Q: The target is a DUF1805 domain-containing protein from Archaea.

Target sequence: MAVVTDAGMVGCGAFDVDALEKFGYPAARVKPAGSASSIETVEDLLRGEIKGANRSACERGVAVGMTGREALDRL

Starting antibody Fv, numbered sequentially along each chain: VH: QVQLVESGGGVVQPGRSLRLSCAASGFTVDDYEMHWVRQAPGKGLEWVAVIWFGEDNTYYTDSVKGRFTISRDNSKNTLYLQMNTLRAEDTAVYYCARILLVKGPRAHKLMDVWGKGTTVTVSS VL: DIQMTQSPSSLSASVGDRVTITCRASQSVGTDLNWYQQKPGKAPKLLIYAASTLQSGVPSRFSGSGSGTDFTLTISSLQPEDFATYYCQQQYRMPLTFGGGTKVEIK

The predicted pose of the binder on its target:
Amino acid sequence: MAVVTDAGMVGCGAFDVDALEKFGYPAARVKPAGSASSIETVEDLLRGEIKGANRSACERGVAVGMTGREALDRL
Amino acid sequence: QVQLVESGGGVVQPGRSLRLSCAASGFTVDDYEMHWVRQAPGKGLEWVAVIWFGEDNTYYTDSVKGRFTISRDNSKNTLYLQMNTLRAEDTAVYYCARILLVKGPRAHKLMDVWGKGTTVTVSS
Amino acid sequence: DIQMTQSPSSLSASVGDRVTITCRASQSVGTDLNWYQQKPGKAPKLLIYAASTLQSGVPSRFSGSGSGTDFTLTISSLQPEDFATYYCQQQYRMPLTFGGGTKVEIK
């Protein structure tokens, strides 16, 4: 699951954000928040914690430790 | 008890290399986004480089790209700036700084801890 | 790159004066704007983050305002220990950039 914006994306933990950096595409991945075991809904993704972000996303202000919502606000 | 202490500054000739160290205590350097910021004598602050959390991702100001390398060694809890091909305009006090991410209605990043600085002088 | 234009570059004021420092960004940075104080021979110290939020331990005579491109740092009643240079810094996108600084001198 992923949410895409005009500039980039936030996806679940299976996404290879480093591979997307080869194209200069801003991307970040979340881990489930709290006791959740997976990202199954858009709301799970928005509440999730950013676990990784590629260089293009970091340049736009995405940070590990943000929520998925906060990261999408940067993209 | 969070502290950053820079070292490794000195007087060197143009074209030479120098490695700055930034020793961290009270936190693990690999857990934070870390920056170098410099200040030429009598001048303002200039951002130099960043290394991001959890990945070996870096970014540099244009004037140092290809000459400077930011890195860290987690076994020593130390941030580094390798400065190659030094120029007179690299003369400055170099500070390391930690980014704190503050959560609220919106997340904000700020440099909450700065080192005391180490002086690099590049002259003939 | 986002250019930060700070004015004035210097000012002299008396103890008790209201001091206003401005910072203009070449493009919107939202509220991702920090203010730092630097005293001679010392490292910068964070005063304000997110344009208007005081860092813990900063005296309440300091305040910040603005969003987008125009930002203001105000010292409501200047004190002798406020002799310093003040810098704004955008935290919105790389490369991070600082304003040129405002040196505040006490008459």

A: All structures and binding effects here are computational predictions, with no experimental measurements behind them.

Q: The first mutant is heavy F53S/E55I/G104T. In CDR-H2, F53 rests against target V64 and E55 lies near the like-charged target D18; in CDR-H3, G104 grazes target E70. What's the verdict?

A: Unfavourable, with much weaker predicted binding and no reliable pose. Losing the hydrophobic contact with target V64 may outweigh any charge relief, but the three effects can't be separated.

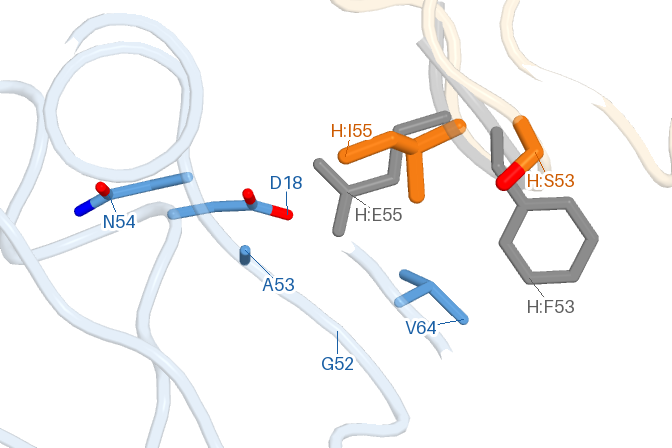
Heavy E55I/F53S near target D18 and V64, with old side chains gray, new ones orange and target residues blue. Each close-up shows one of several predicted models, with close polar atoms joined by dashes; the text counts only contacts that most of the models share.

Q: In heavy Y59N/L101P/A107G, Y59 contacts target E59, L101 covers target A63, G65 and M66, and A107 meets target M66 and E70 while its backbone hydrogen-bonds to E70 and R74. What is the expected effect?

A: It is expected to diminish binding greatly, and its placement is uncertain. All three remove packing surface, and proline and glycine may also disturb CDR-H3.

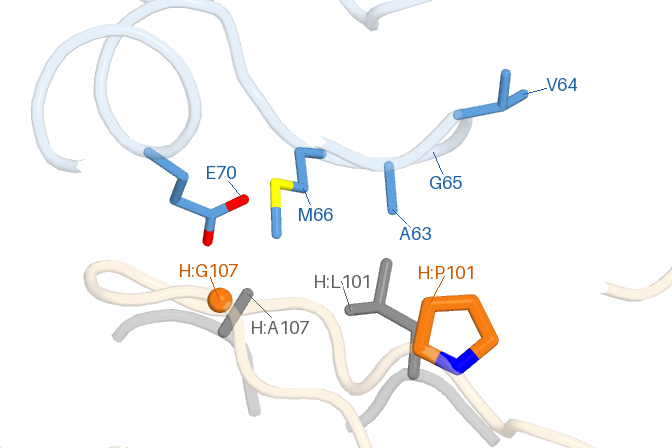
Heavy A107G/L101P beside target A63, G65, M66 and E70.

Q: Is heavy F53V/N57L with light M94S neutral? Heavy F53 touches target V64, heavy N57 touches target R55, and light M94 packs against target E59 with a backbone-to-backbone hydrogen bond.

A: No, it's predicted to be highly beneficial, and all three enter the baseline. The old contacts persist, and heavy L57 also reaches target N54. Elsewhere, light D32 gains a salt bridge to target R74, while heavy A107 loses its bond to target E70. The smaller side chains may let the loops settle better, though no single substitution can be credited.

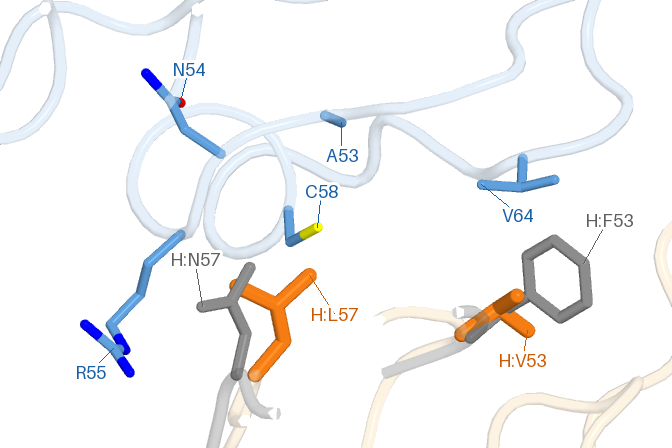
Heavy N57L/F53V with target N54, R55 and V64.

Q: Would heavy K103R/A107L with light Y92D mature affinity? Heavy K103 bonds to the target G65 backbone and forms a salt bridge with target E70. Heavy A107 sits against target M66 and E70, and light Y92 skims target E59 to G61.

A: No, predicted affinity erodes sharply. Heavy R103 keeps the salt bridge but loses the backbone bond. Heavy L101 leaves target M66, and light R93 stops packing against target R60. Added bulk in CDR-H3 may be responsible.

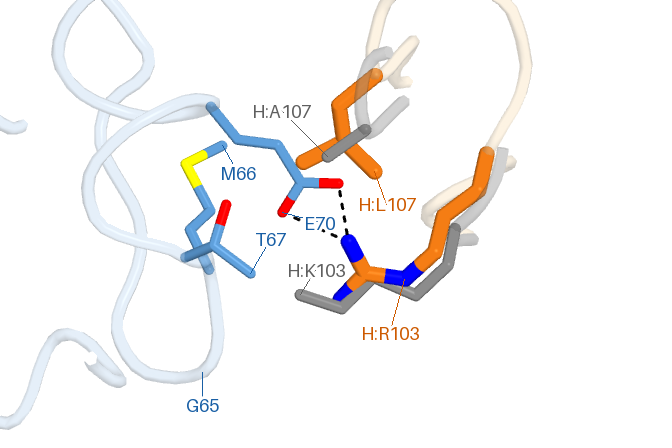
Heavy A107L/K103R near target G65, M66 and E70.

Q: What's the verdict on heavy D56S/A107L with light R93K? Heavy D56 has no stable contact, heavy A107 meets target M66, E70 and R74, and light R93 leans on the like-charged target R60.

A: Strongly unfavourable in the prediction, with no dependable pose. Both mutants carrying heavy A107L fare badly, which suggests limited room there without isolating it.

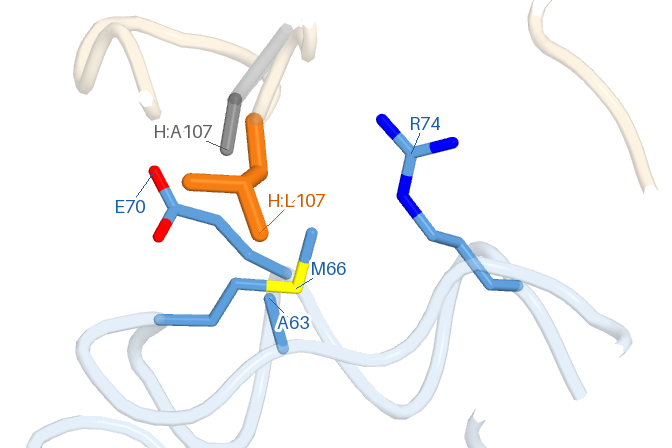
Heavy A107L beside target M66, E70 and R74.

Q: What is expected from heavy K103I alone, replacing the lysine that bonds to target G65 and E70?

A: Much weaker predicted binding. Isoleucine only brushes target G65, and the salt bridge from light D32 to target R74 also goes. This site probably needs a hydrogen-bond donor, which isoleucine's side chain lacks.

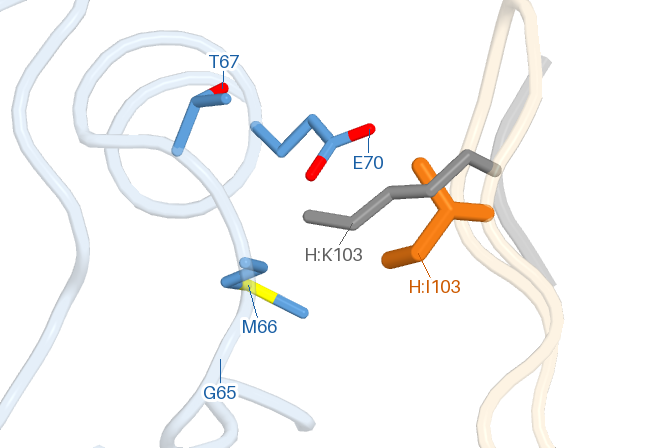
Heavy K103I near target G65 and E70.

Q: Heavy V53 packs against target V64. Is heavy V53Y neutral?

A: No, it's predicted to be detrimental. Tyrosine still touches target V64, and heavy A107 regains its bond to target E70, so the contacts don't explain the decline.

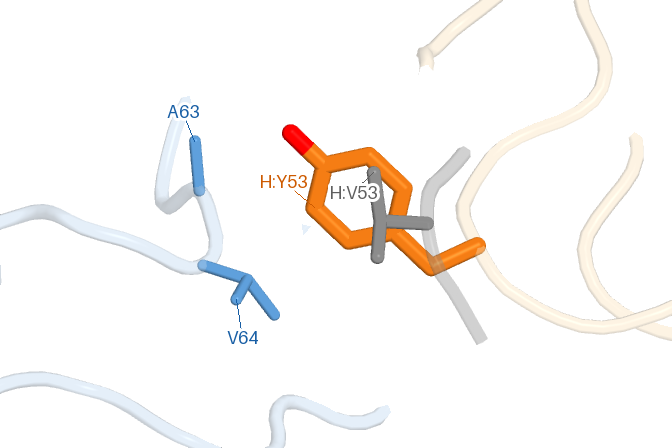
Heavy V53Y with target A63 and V64.

Q: Would heavy V53I/Y59F with light S94N be affinity-maturing? Heavy V53 contacts target V64, while heavy Y59 and light S94 both contact target E59.

A: No, computed affinity falls a long way. Heavy I53 keeps its contact and light N94 adds a bond to the target C58 backbone, but heavy F59 only grazes target R55 and E59. That looser packing may cost more than the new bond provides.

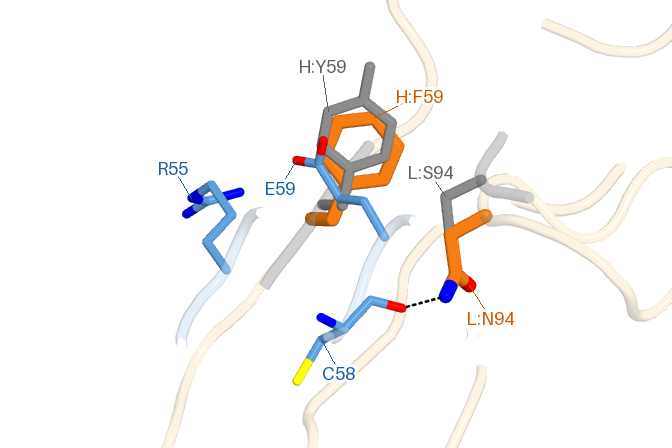
Light S94N and heavy Y59F near target R55, C58 and E59.

Q: What's the verdict on light S94D, where serine packs against target E59 and their backbones pair?

A: Unfavourable, with far weaker predicted binding and no trustworthy pose. Aspartate beside that glutamate probably causes repulsion.

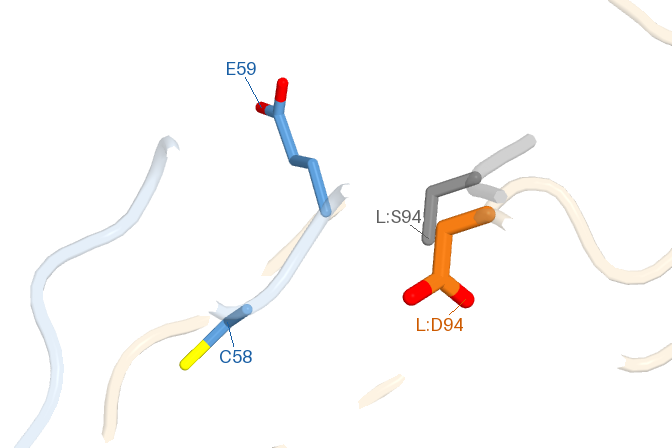
Light S94D beside target C58 and E59.

Q: Light D32, in CDR-L1, makes the salt bridge to target R74. What is the expected effect of light D32W?

A: It is expected to enhance binding and joins the baseline. Tryptophan lies against target D73 and R74, the backbones of light Q91 and Y92 gain bonds to R74, and heavy R106 packs against target D73. A broad ring, plus backbone bonds, apparently suits this arginine better than the charge pair does.

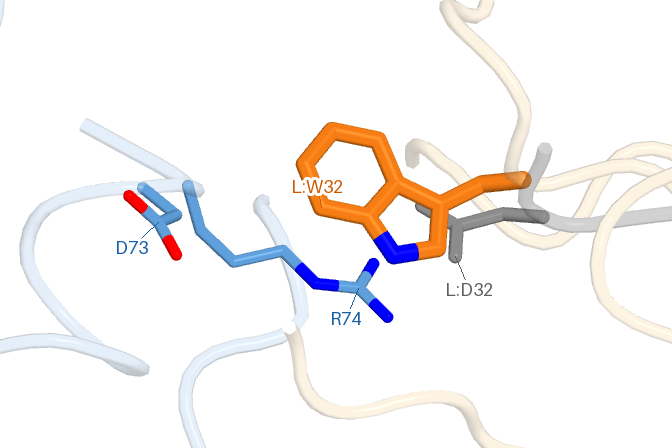
Light D32W with target D73 and R74.

Q: Is heavy K103H neutral? The lysine still holds the target G65 backbone and pairs with target E70.

A: No, it's detrimental in the prediction. Histidine finds no lasting contact and the pose shifts: heavy W52 and Y59 now pack against target R55, while heavy V53 leaves target V64. The shorter, mostly uncharged side chain seems not to anchor the loop in this setting.

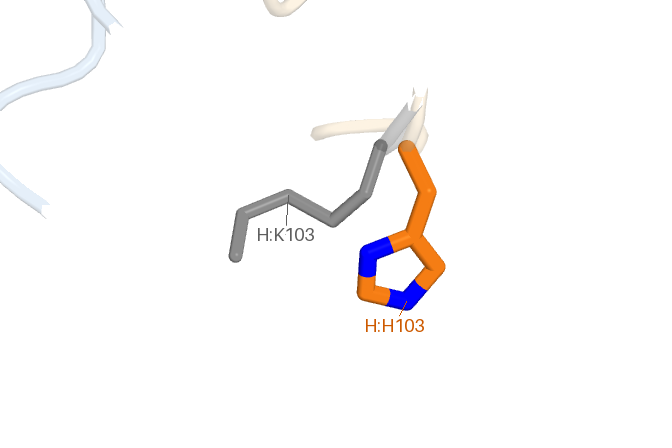
Heavy K103H, with no target residue close enough to be drawn.

Q: Heavy K109 touches target G61 and hydrogen-bonds to its backbone. Would heavy K109I mature affinity?

A: No, it erodes predicted affinity severely, leaving the pose unresolved. Isoleucine presumably lacks the reach and polar tip that this exposed backbone favours.

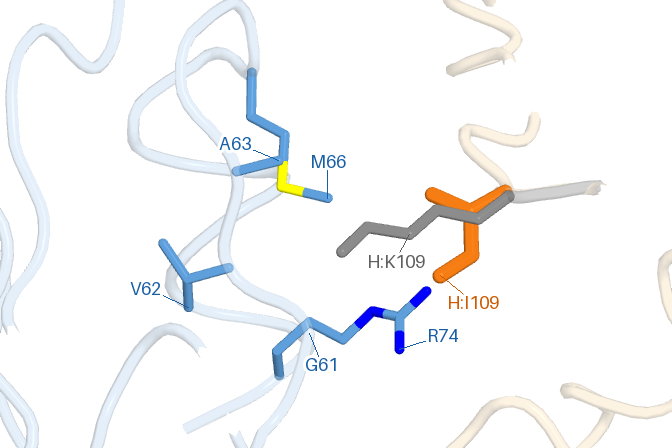
Heavy K109I near target G61, V62 and A63.

Q: What's the verdict on heavy W52F with light Q91D/Y92W? Heavy W52 covers target C58 and E59, and both light residues bond to target R74 through their backbones.

A: Very unfavourable for predicted binding, with no convincing pose. Two contact patches change together, so the cause is unclear.

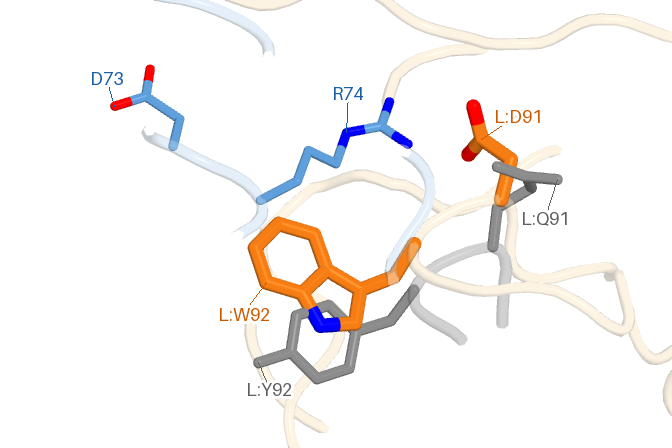
Light Y92W/Q91D near target D73 and R74.

Q: What is expected from heavy K103Q/A107Y with light W32P? Heavy K103 holds target G65 and E70, heavy A107 meets target M66 and E70, and light W32 covers target D73 and R74.

A: It is expected to diminish binding greatly, and no firm placement emerges. Proline removes a helpful ring, glutamine removes a charge, and tyrosine may crowd target M66.

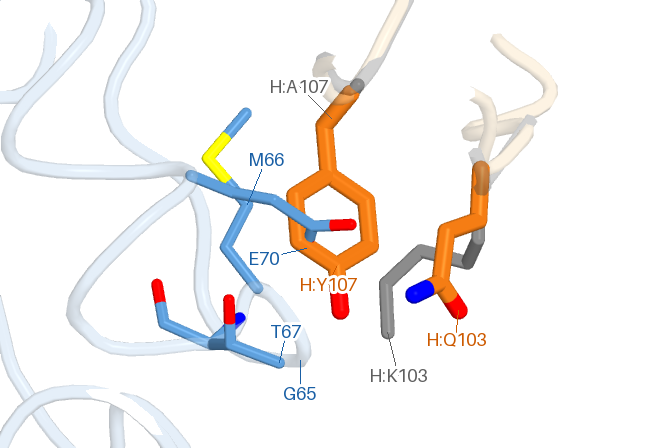
Heavy A107Y/K103Q beside target G65, M66 and E70.

Q: Is heavy Y59R/K103H with light V29I neutral? Heavy Y59 contacts target E59, heavy K103 bonds to target G65 and E70, and light V29 has no regular partner.

A: No, it's predicted to be beneficial, and all three pass into the baseline. Heavy H103 now packs against and hydrogen-bonds to target E70, and heavy R59 rests on target E59. Light I29 stays out of contact. Heavy L101 gains target G65, while heavy L57 loses target N54 and heavy R106 loses its salt bridge to target D73. Since histidine alone scores worse, it evidently depends on one or both companions, perhaps arginine complementing the acidic target E59.

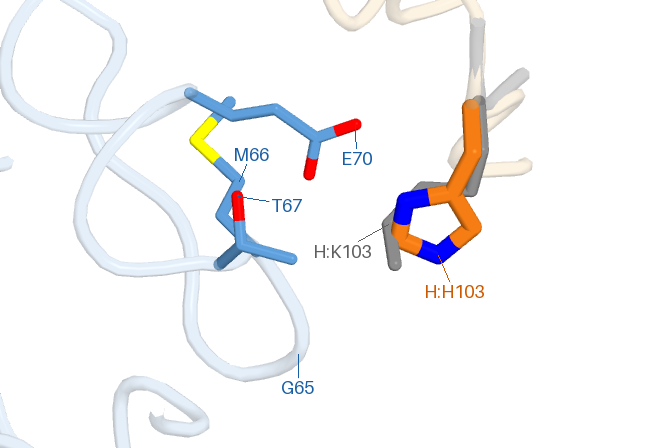
Heavy K103H near target G65, M66 and E70.

Q: Would heavy L101F/R106N with light S94D be affinity-maturing? Heavy L101 covers target G65 and M66, heavy R106 touches target D73, and light S94 pairs with target E59.

A: No, predicted affinity drops steeply. Heavy F101 keeps only target M66, which heavy A107 loses. Heavy N106 hardly reaches target D73, and light W32 lets go of it. Light D94 retains its contacts but again puts two acids together. Thinner packing and repulsion may both contribute.

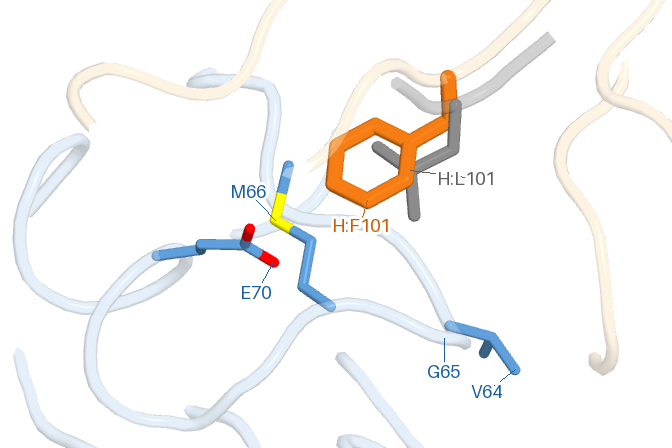
Heavy L101F beside target G65 and M66.

Q: What's the verdict on heavy T58W, whose threonine bonds to target R55 through its backbone?

A: Neutral. Predicted binding is about unchanged, so the baseline stays. The bond survives, probably because it doesn't depend on the side chain.

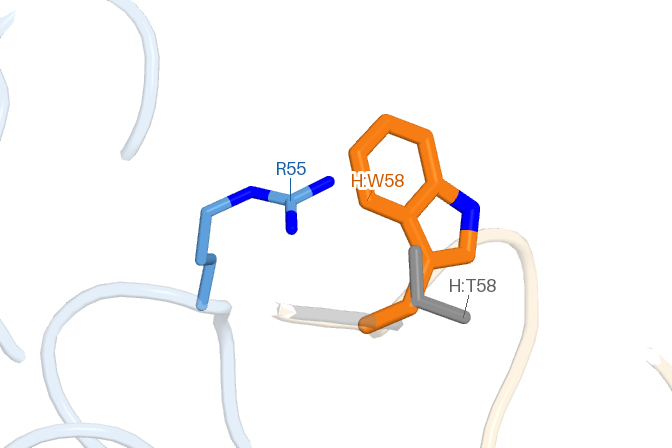
Heavy T58W with target R55.

Q: In heavy V53P/L101P/G104W, V53 contacts target V64, L101 covers target G65 and M66, and G104 grazes target E70. What is the expected effect?

A: Far weaker predicted binding, in a different pose. Heavy P53 loses contact, heavy P101 moves to target V4, and heavy W104 lodges among target V3, T5, L46, R69 and L72. Those new contacts apparently don't compensate for the original fit, which the prolines may disrupt.

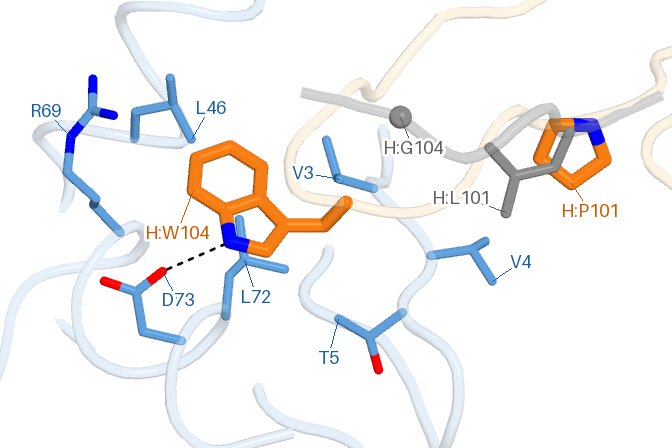
Heavy G104W/L101P with target V3, V4, T5, L46, R69 and L72.

Q: Which design is best overall?

A: The one carrying heavy F53V/N57L/Y59R/K103H and light V29I/D32W/M94S. It is predicted to bind far better than the start, with a confidently modelled interface.

Final sequence: VH: QVQLVESGGGVVQPGRSLRLSCAASGFTVDDYEMHWVRQAPGKGLEWVAVIWVGEDLTRYTDSVKGRFTISRDNSKNTLYLQMNTLRAEDTAVYYCARILLVHGPRAHKLMDVWGKGTTVTVSS VL: DIQMTQSPSSLSASVGDRVTITCRASQSIGTWLNWYQQKPGKAPKLLIYAASTLQSGVPSRFSGSGSGTDFTLTISSLQPEDFATYYCQQQYRSPLTFGGGTKVEIK

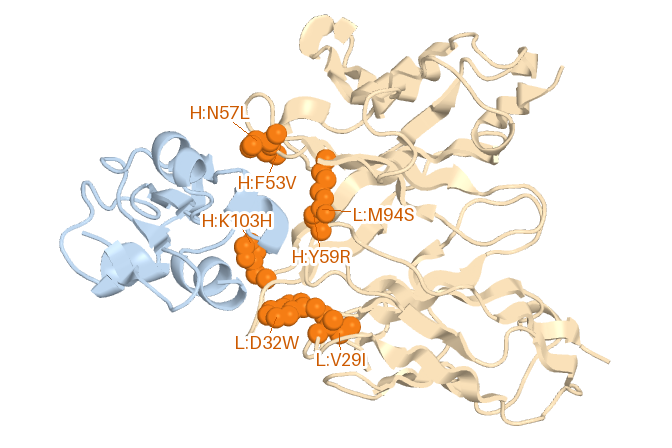
The final complex, with the target pale blue, the binder pale orange and the side chains that differ from the start as orange spheres.

Q: What does this target want from a binder?

A: The predictions favour hydrophobic packing combined with well-placed polar contacts. Along target R55 to E59, they favour tryptophan at heavy 52, leucine at heavy 57, arginine at heavy 59 and a small, uncharged residue at light 94, though these come from the start or from grouped substitutions. Target V64 to M66 suits compact hydrophobes: valine at heavy 53, leucine at heavy 101 and alanine at heavy 107.

Target E70 favours a donor at heavy 103, either lysine or, with the accompanying substitutions, histidine. Target G61 favours lysine at heavy 109. Target D73 and R74 suit tryptophan at light 32, supported by the backbones of light 91 and 92.

The predictions argue against an acid at light 94, isoleucine at heavy 103 or 109, and tyrosine at heavy 53. Less certainly, they disfavour bulk at heavy 107 and proline in the contacting loops.